# Fitting a nanobody to an Atopobiaceae endonuclease

A glutamate sits on a strand of our target, a putative endonuclease from Atopobiaceae, with an acidic loop on one side and a patch of leucine and valine on the other. A nanobody binding here has to deal with charged and oily surfaces at once. Every structure and outcome that follows is computed, and none is measured in an experiment.

Target sequence: MTTREVDGAGRAGGLPDYYVYVLECEDGSLYSGITVDVERRMAEHLSQEAPGAKYTRAHRPVALVALWRTSGRSLASKLEYRLHRARRAQKLALVENPDAAGEDYVSLGEAERERYWKAALEPRA

Starting nanobody: EVQLVESGGGLVQTGDSLRLSCAASGSISNIPLMAWFRQAPGKQRELVARVLLLGYTKYADFAKVRFTISRDTAKQTVYLQMSSLRPEDTAVYYCAVKYDGEDYWGQGTQVTVSS

In silico complex, binder last:
Amino acid sequence: MTTREVDGAGRAGGLPDYYVYVLECEDGSLYSGITVDVERRMAEHLSQEAPGAKYTRAHRPVALVALWRTSGRSLASKLEYRLHRARRAQKLALVENPDAAGEDYVSLGEAERERYWKAALEPRA
Amino acid sequence: EVQLVESGGGLVQTGDSLRLSCAASGSISNIPLMAWFRQAPGKQRELVARVLLLGYTKYADFAKVRFTISRDTAKQTVYLQMSSLRPEDTAVYYCAVKYDGEDYWGQGTQVTVSS
Repeated sequence: MTTREVDGAGRAGGLPDYYVYVLECEDGSLYSGITVDVERRMAEHLSQEAPGAKYTRAHRPVALVALWRTSGRSLASKLEYRLHRARRAQKLALVENPDAAGEDYVSLGEAERERYWKAALEPRA
Repeated sequence: EVQLVESGGGLVQTGDSLRLSCAASGSISNIPLMAWFRQAPGKQRELVARVLLLGYTKYADFAKVRFTISRDTAKQTVYLQMSSLRPEDTAVYYCAVKYDGEDYWGQGTQVTVSS
């Protein structure tokens, strides 16, 4: 299973929102991915089950430390690729200064990230 | 190589507070994980608390209320503030760091809490 979603609905009249995220895991490692639905994806990672990524099943995530919104999958994949290629120091620099991702990306602050994280910890219907 | 130096231990009375410090040195940056462990006589070493670079903390159950872990990333230093100390907190306290996939340990600092 991929760590990202296929294209979302709502393509008529414009590109759908995509999100790029970085997780800090229990061992201090960093994991990045993309999604159209942040709460669902965080819940999948937290489940430690098959819907989550292979990496986060082995390395329990403990915080959503960066989150960006962008328009469409292409821009999201571009930032995800940049994060995947980055060394730890470069990832941390971007996490600490998220506006450095570029003008195509809107960073979501700590309060917004914590809301998503807390919602993902709650049981879902 | 990473070297760890603990300080702040000593003999105190029940109810006292102590602050332990551990400075990491070497060619290091952005240490992913710093932690305190303790080992009482005749017992196994156990986690007290840990803190990740970006601020996440985890505490052992016995430490959740009375102890606070924090770090100063610029100084590569981790702290353990211990309050309301009890005789059962008597132990050697060890600083630990995970860096570059390896675990590093300090030599320990003794904390003794008298009744």

Numbering runs sequentially along each chain, without an antibody numbering scheme, and that glutamate is target E24. In the binder's CDR2 loop, L54 makes a backbone hydrogen bond with it, L52 lies against it, and R50, L53 and Y56 meet the surrounding surface. From CDR1, binder N30, P32 and L33 span the target's acidic loop and a nearby helix. Each round applies an edit to the running best, beginning with this design.

## Round 1: N30S

Problem: Say we engineer N30S into the binder. Gain, loss or no real change in predicted binding?

Solution: A large predicted loss. Binder N30 makes a backbone hydrogen bond with R88 and rests against L92, both on the target helix. With serine, the nanobody has no reliable placement. Serine has the same backbone, so asparagine's longer side chain may be what steadies this end of CDR1.

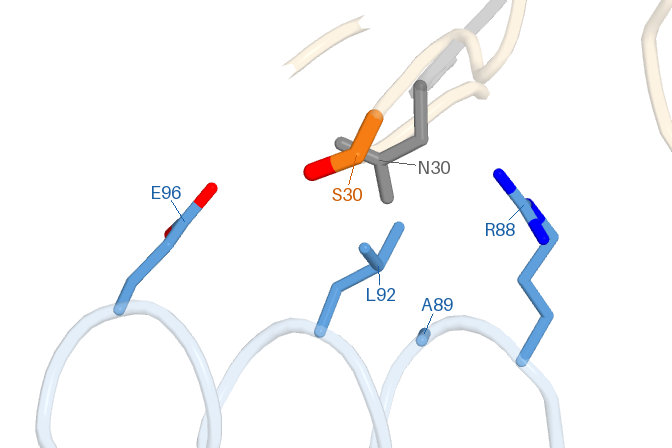
N30S, with the old side chain in gray, the new one in orange, and target R88, A89, L92 and E96 in blue. The close-ups each come from a single predicted structure, whose polar contacts are dashed; the text goes by what most predictions agree on, which may be fewer bonds.

## Round 2: L54R

Problem: Rank L54R against the running best: which is predicted to bind more strongly?

Solution: The running best is predicted to, by far. Binder L54 nestles against target E24, V65 and L92, while the arginine variant finds no convincing fit. Arginine could in principle pair with the glutamate, but its charge probably sits badly among the oily neighbours.

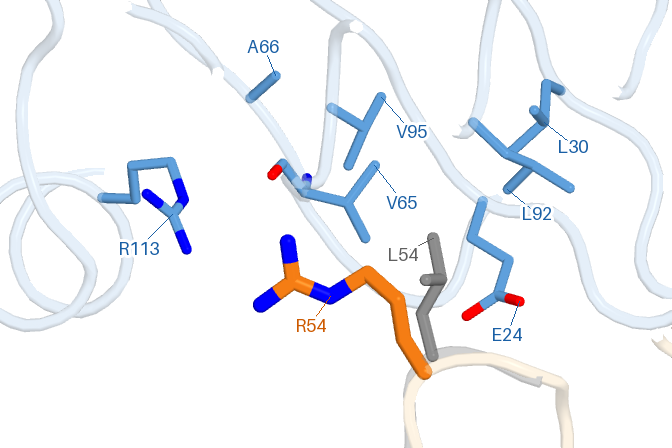
L54R laid onto the earlier design's pose, near target E24, V65, L92 and V95.

## Round 3: L54H

Problem: Summarise the expected binding consequence of L54H.

Solution: Greatly reduced predicted binding. Leucine's contacts with target E24, V65 and L92 give way to an uncertain arrangement. Histidine is more compact than arginine, but its ring is polar and may be a poor match for this hydrophobic patch.

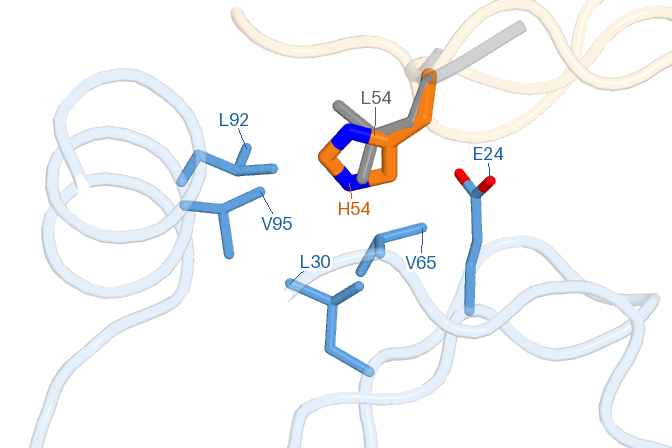
L54H laid onto the earlier design's pose, beside target E24, V65, L92 and V95.

## Round 4: L53Y

Problem: Does L53Y give the target a stronger predicted partner than the running best?

Solution: Yes, a stronger one is predicted, and L53Y is carried forward. Both leucine and tyrosine lean on target L92. The broad aromatic ring may cover that part of the helix better, though an unchanged contact partner leaves the reason open.

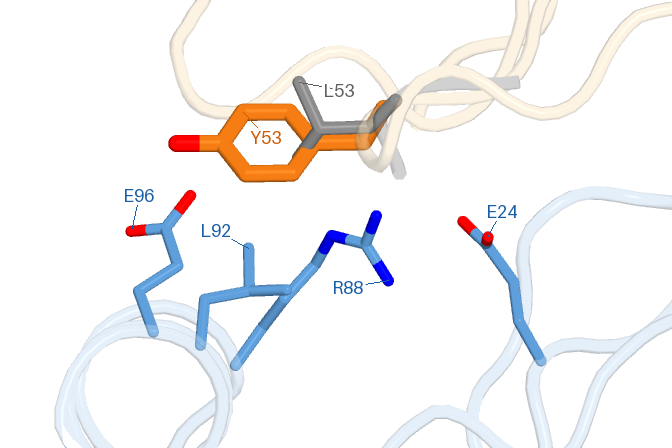
L53Y with target E24, R88, L92 and E96.

## Round 5: L54D

Problem: What does L54D do to the modelled strength of the complex?

Solution: It weakens the modelled complex severely. In the running best, binder L54 now touches target V95 as well as E24, V65 and L92. Aspartate leaves no dependable binding mode, plausibly because it puts a negative charge next to a glutamate and takes away hydrophobic cover.

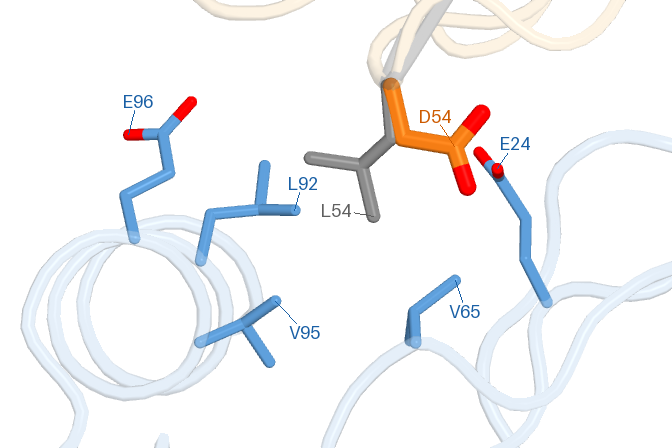
L54D laid onto the earlier design's pose, near target E24, V65, L92, V95 and E96.

## Round 6: L33F

Problem: True or false: L33F is predicted to outperform the running best.

Solution: False, it is predicted to underperform badly. Binder L33, in CDR1, lies against D27 in the target's acidic loop. With phenylalanine, the docking becomes uncertain. A wide, rigid ring may be hard to accommodate against this polar loop.

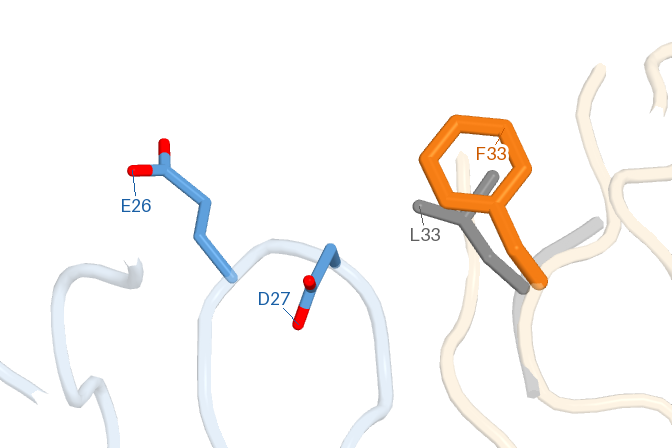
L33F beside target E26 and D27.

## Round 7: Y53V

Problem: Suppose we build Y53V into the binder. Gain, loss or no real change?

Solution: A large loss in predicted binding. Binder Y53 rests on target L92, whereas the valine variant never settles convincingly. Valine is shorter than both leucine and tyrosine, which suggests that this position needs reach as well as a nonpolar surface.

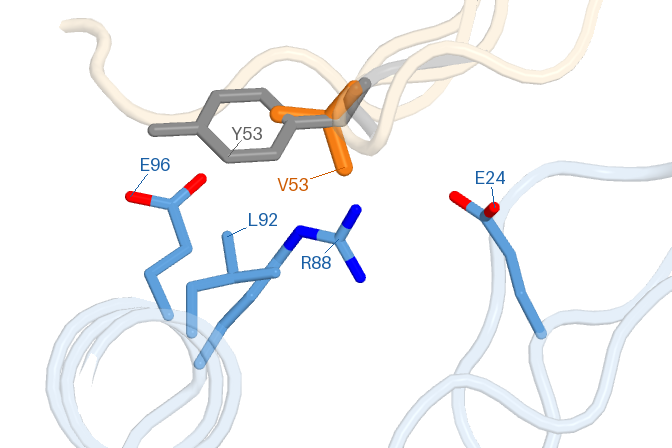
Y53V with target E24, R88, L92 and E96.

## Round 8: L52K

Problem: Which should bind more strongly, L52K or the running best?

Solution: The running best, by a wide predicted margin. Binder L52 sits against target E24, so lysine might seem a natural partner, yet no trustworthy complex emerges. The spot probably depends more on leucine's shape than on an opposite charge.

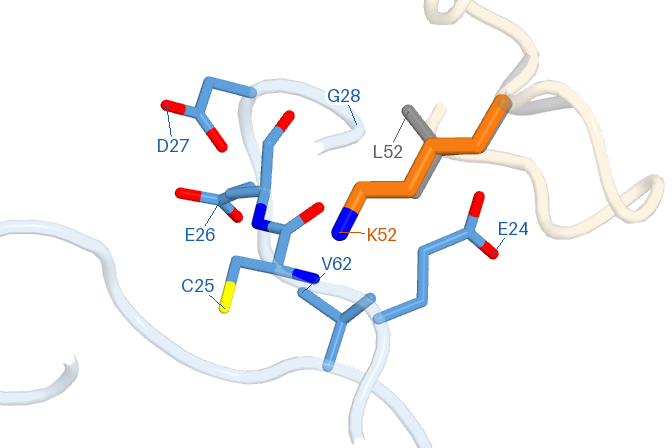
L52K laid onto the earlier design's pose, near target E24, E26, G28 and V62.

## Round 9: L33R

Problem: How would you sum up the effect of L33R on binding?

Solution: Predicted binding is essentially unaltered, and the running best keeps L33. Where leucine presses against target D27, arginine only grazes E26 and D27. Its flexibility and positive charge may make it tolerable where phenylalanine is not, but it forms no salt bridge.

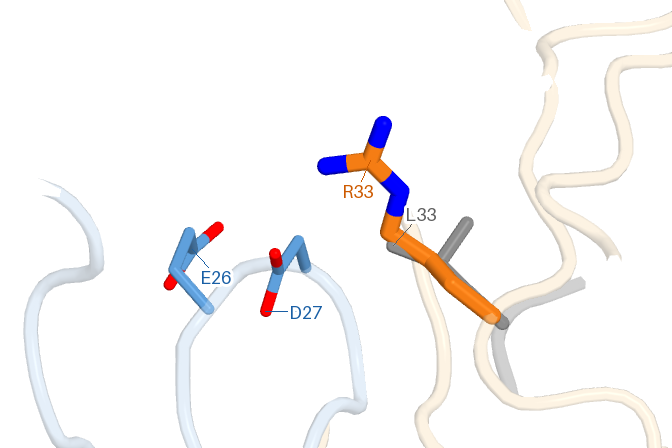
L33R beside target E26 and D27.

## Round 10: L52G

Problem: Would L52G give the target a stronger partner?

Solution: No, the prediction is a much weaker one. Glycine removes the side chain that meets target E24, and the binder's position becomes unclear. Lost packing and a floppier CDR2 could both contribute.

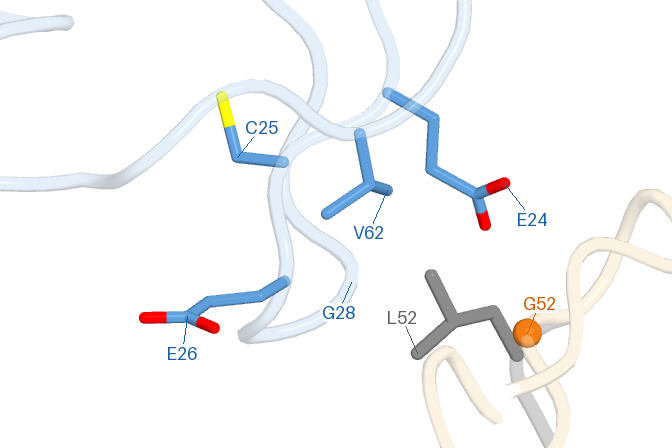
L52G with target E24, C25, E26, G28 and V62.

## Round 11: Y53N

Problem: What does Y53N do to the strength of the complex?

Solution: It is predicted to weaken it sharply. The tyrosine's contact with target L92 gives way to no clear interface. Asparagine is small and polar, so this fits the idea that binder position 53 needs a sizeable nonpolar face.

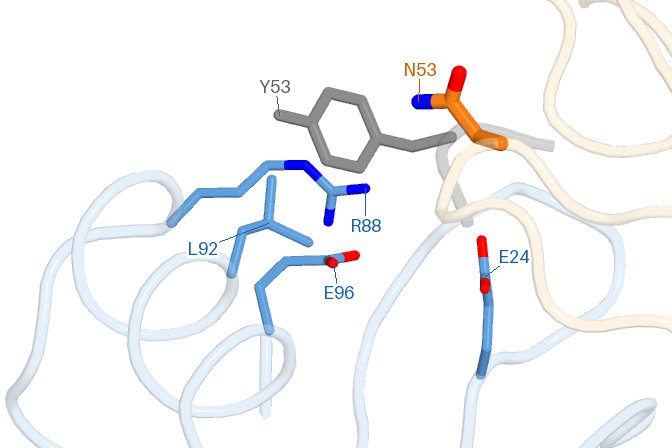
Y53N with target E24, R88, L92 and E96.

## Round 12: L54I

Problem: True or false: L54I would outperform the running best in binding the target.

Solution: False, its predicted binding falls far short. Binder L54 fits among target E24, V65, L92 and V95, but its isomer cannot be placed with any certainty. Isoleucine is just as oily and branches closer to the backbone, so shape appears to matter alongside hydrophobicity.

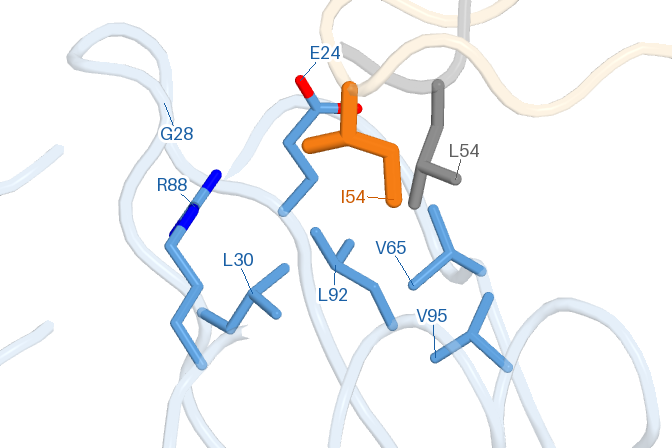
L54I among target E24, V65, L92 and V95.

## Round 13: R50S

Problem: Say we introduce R50S. Does binding gain, lose or stay put?

Solution: A predicted gain, and R50S joins L53Y in the running best. Binder R50, at the start of CDR2, forms a salt bridge with target E26, while serine makes no lasting contact with the target.

Losing that contact does not itself explain the gain. Exposed salt bridges often contribute little, since both charges are comfortable in water, and removing the bulky arginine may let neighbouring residues settle better.

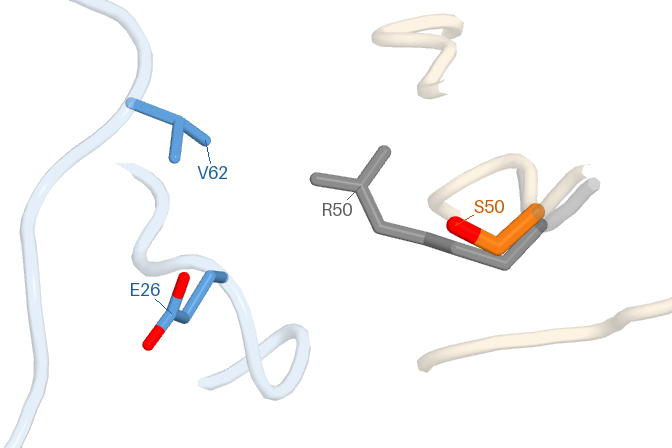
R50S with target E26 and V62.

## Round 14: L52H

Problem: Rank L52H against the running best: which binds more strongly?

Solution: The running best is predicted to be far stronger. Its L52 now lies across target E24, E26 and G28, and histidine yields no credible fit. A flat, polar ring seems unable to stand in for leucine's branched hydrocarbon.

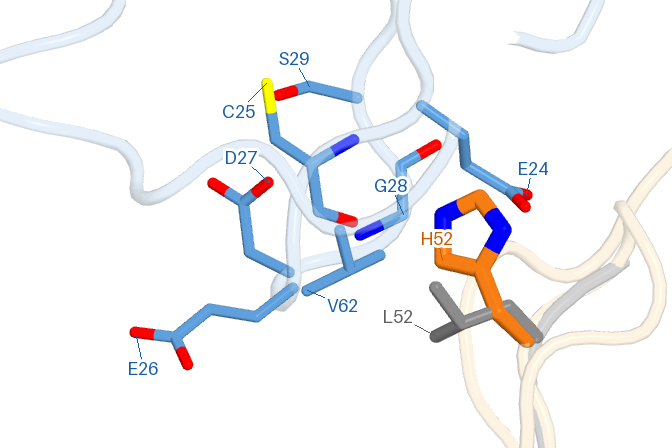
L52H laid onto the earlier design's pose, near target E24, E26, G28 and V62.

## Round 15: Y56L

Problem: Summarise what Y56L means for binding.

Solution: Reduced predicted binding. Leucine still touches target V62, as this CDR2 tyrosine does, but binder L52 loses its contacts with target E26 and G28. The ring may therefore help hold the rest of CDR2 against the acidic loop.

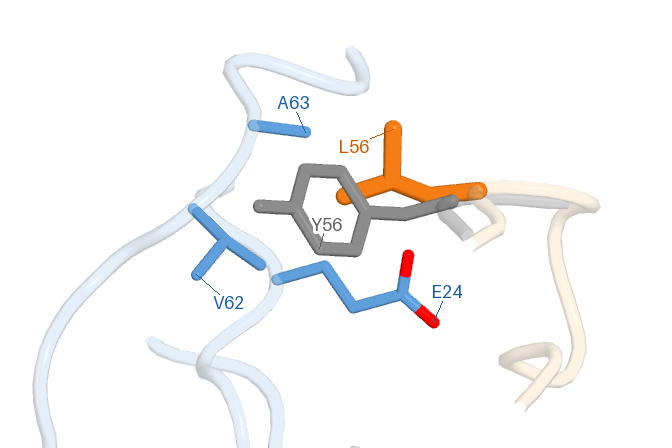
Y56L with target E24, V62 and A63.

## Round 16: P32G

Problem: Does P32G offer the target a stronger partner than the running best?

Solution: No, a weaker one is predicted. Binder P32 tucks against target G28 and R88, which glycine only brushes. Proline's ring supplies packing surface and stiffens the backbone, and CDR1 probably benefits from both.

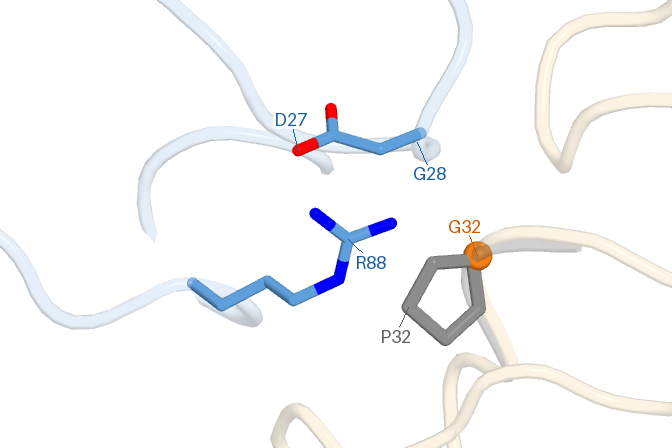
P32G with target D27, G28 and R88.

## Round 17: L52G

Problem: With R50S now in place, what does L52G do to the strength of the complex?

Solution: It again weakens the predicted complex drastically. Without leucine's packing against target E24, E26 and G28, there is no well-defined binding mode. That side chain appears necessary whether binder position 50 holds arginine or serine.

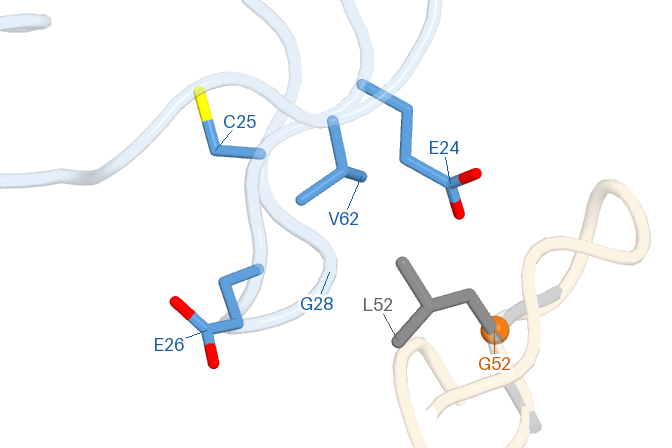
L52G beside target E24, C25, E26, G28 and V62.

## Round 18: L54F

Problem: True or false: L54F would outperform the running best.

Solution: True, it is predicted to bind better, and it is kept. Phenylalanine preserves leucine's backbone hydrogen bond with target E24 and its packing against E24, V65, L92 and V95, while giving up contact with E96.

Next door, binder Y53 now packs against target E96, hydrogen bonds to it, and gains a backbone hydrogen bond with E24. Like leucine, phenylalanine is nonpolar and unbranched at its first side-chain carbon. It may fill the patch in a way that also positions its neighbour better.

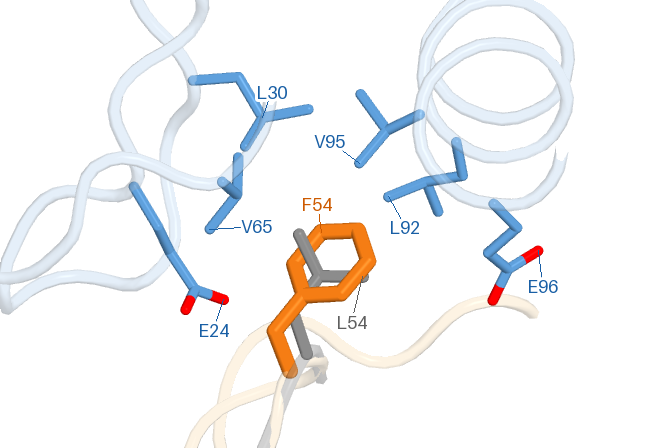
L54F among target E24, V65, L92, V95 and E96.

## What this target wants

The best design combines R50S, L53Y and L54F, and is predicted to bind far better than the starting nanobody.

Final nanobody: EVQLVESGGGLVQTGDSLRLSCAASGSISNIPLMAWFRQAPGKQRELVASVLYFGYTKYADFAKVRFTISRDTAKQTVYLQMSSLRPEDTAVYYCAVKYDGEDYWGQGTQVTVSS

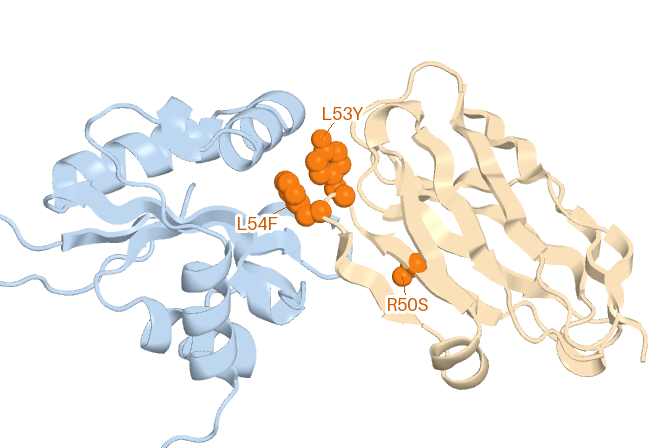
The whole final complex, with the target in pale blue, the binder in pale orange, and side chains that differ from the start as orange spheres.

The predictions favor a CDR2 that surrounds target E24 with well-shaped, largely nonpolar side chains. Binder position 54 does best with phenylalanine against target V65, L92 and V95. Leucine is workable there, while charged residues, histidine and isoleucine fare badly. Position 53 favors tyrosine, which reaches target L92 and E96, over short side chains. Position 52 favors leucine over lysine, histidine or glycine, and position 56 prefers tyrosine to leucine beside target V62.

In CDR1, the predictions favor keeping binder N30 and P32 against target R88. Binder position 33 accepts leucine or arginine, but phenylalanine is best avoided.

Although the site is rich in acidic residues, none of the added positive charges improves predicted binding, and binder position 50 does better with a small serine than with a salt-bridging arginine. On this surface, the predictions reward close fit over charge matching.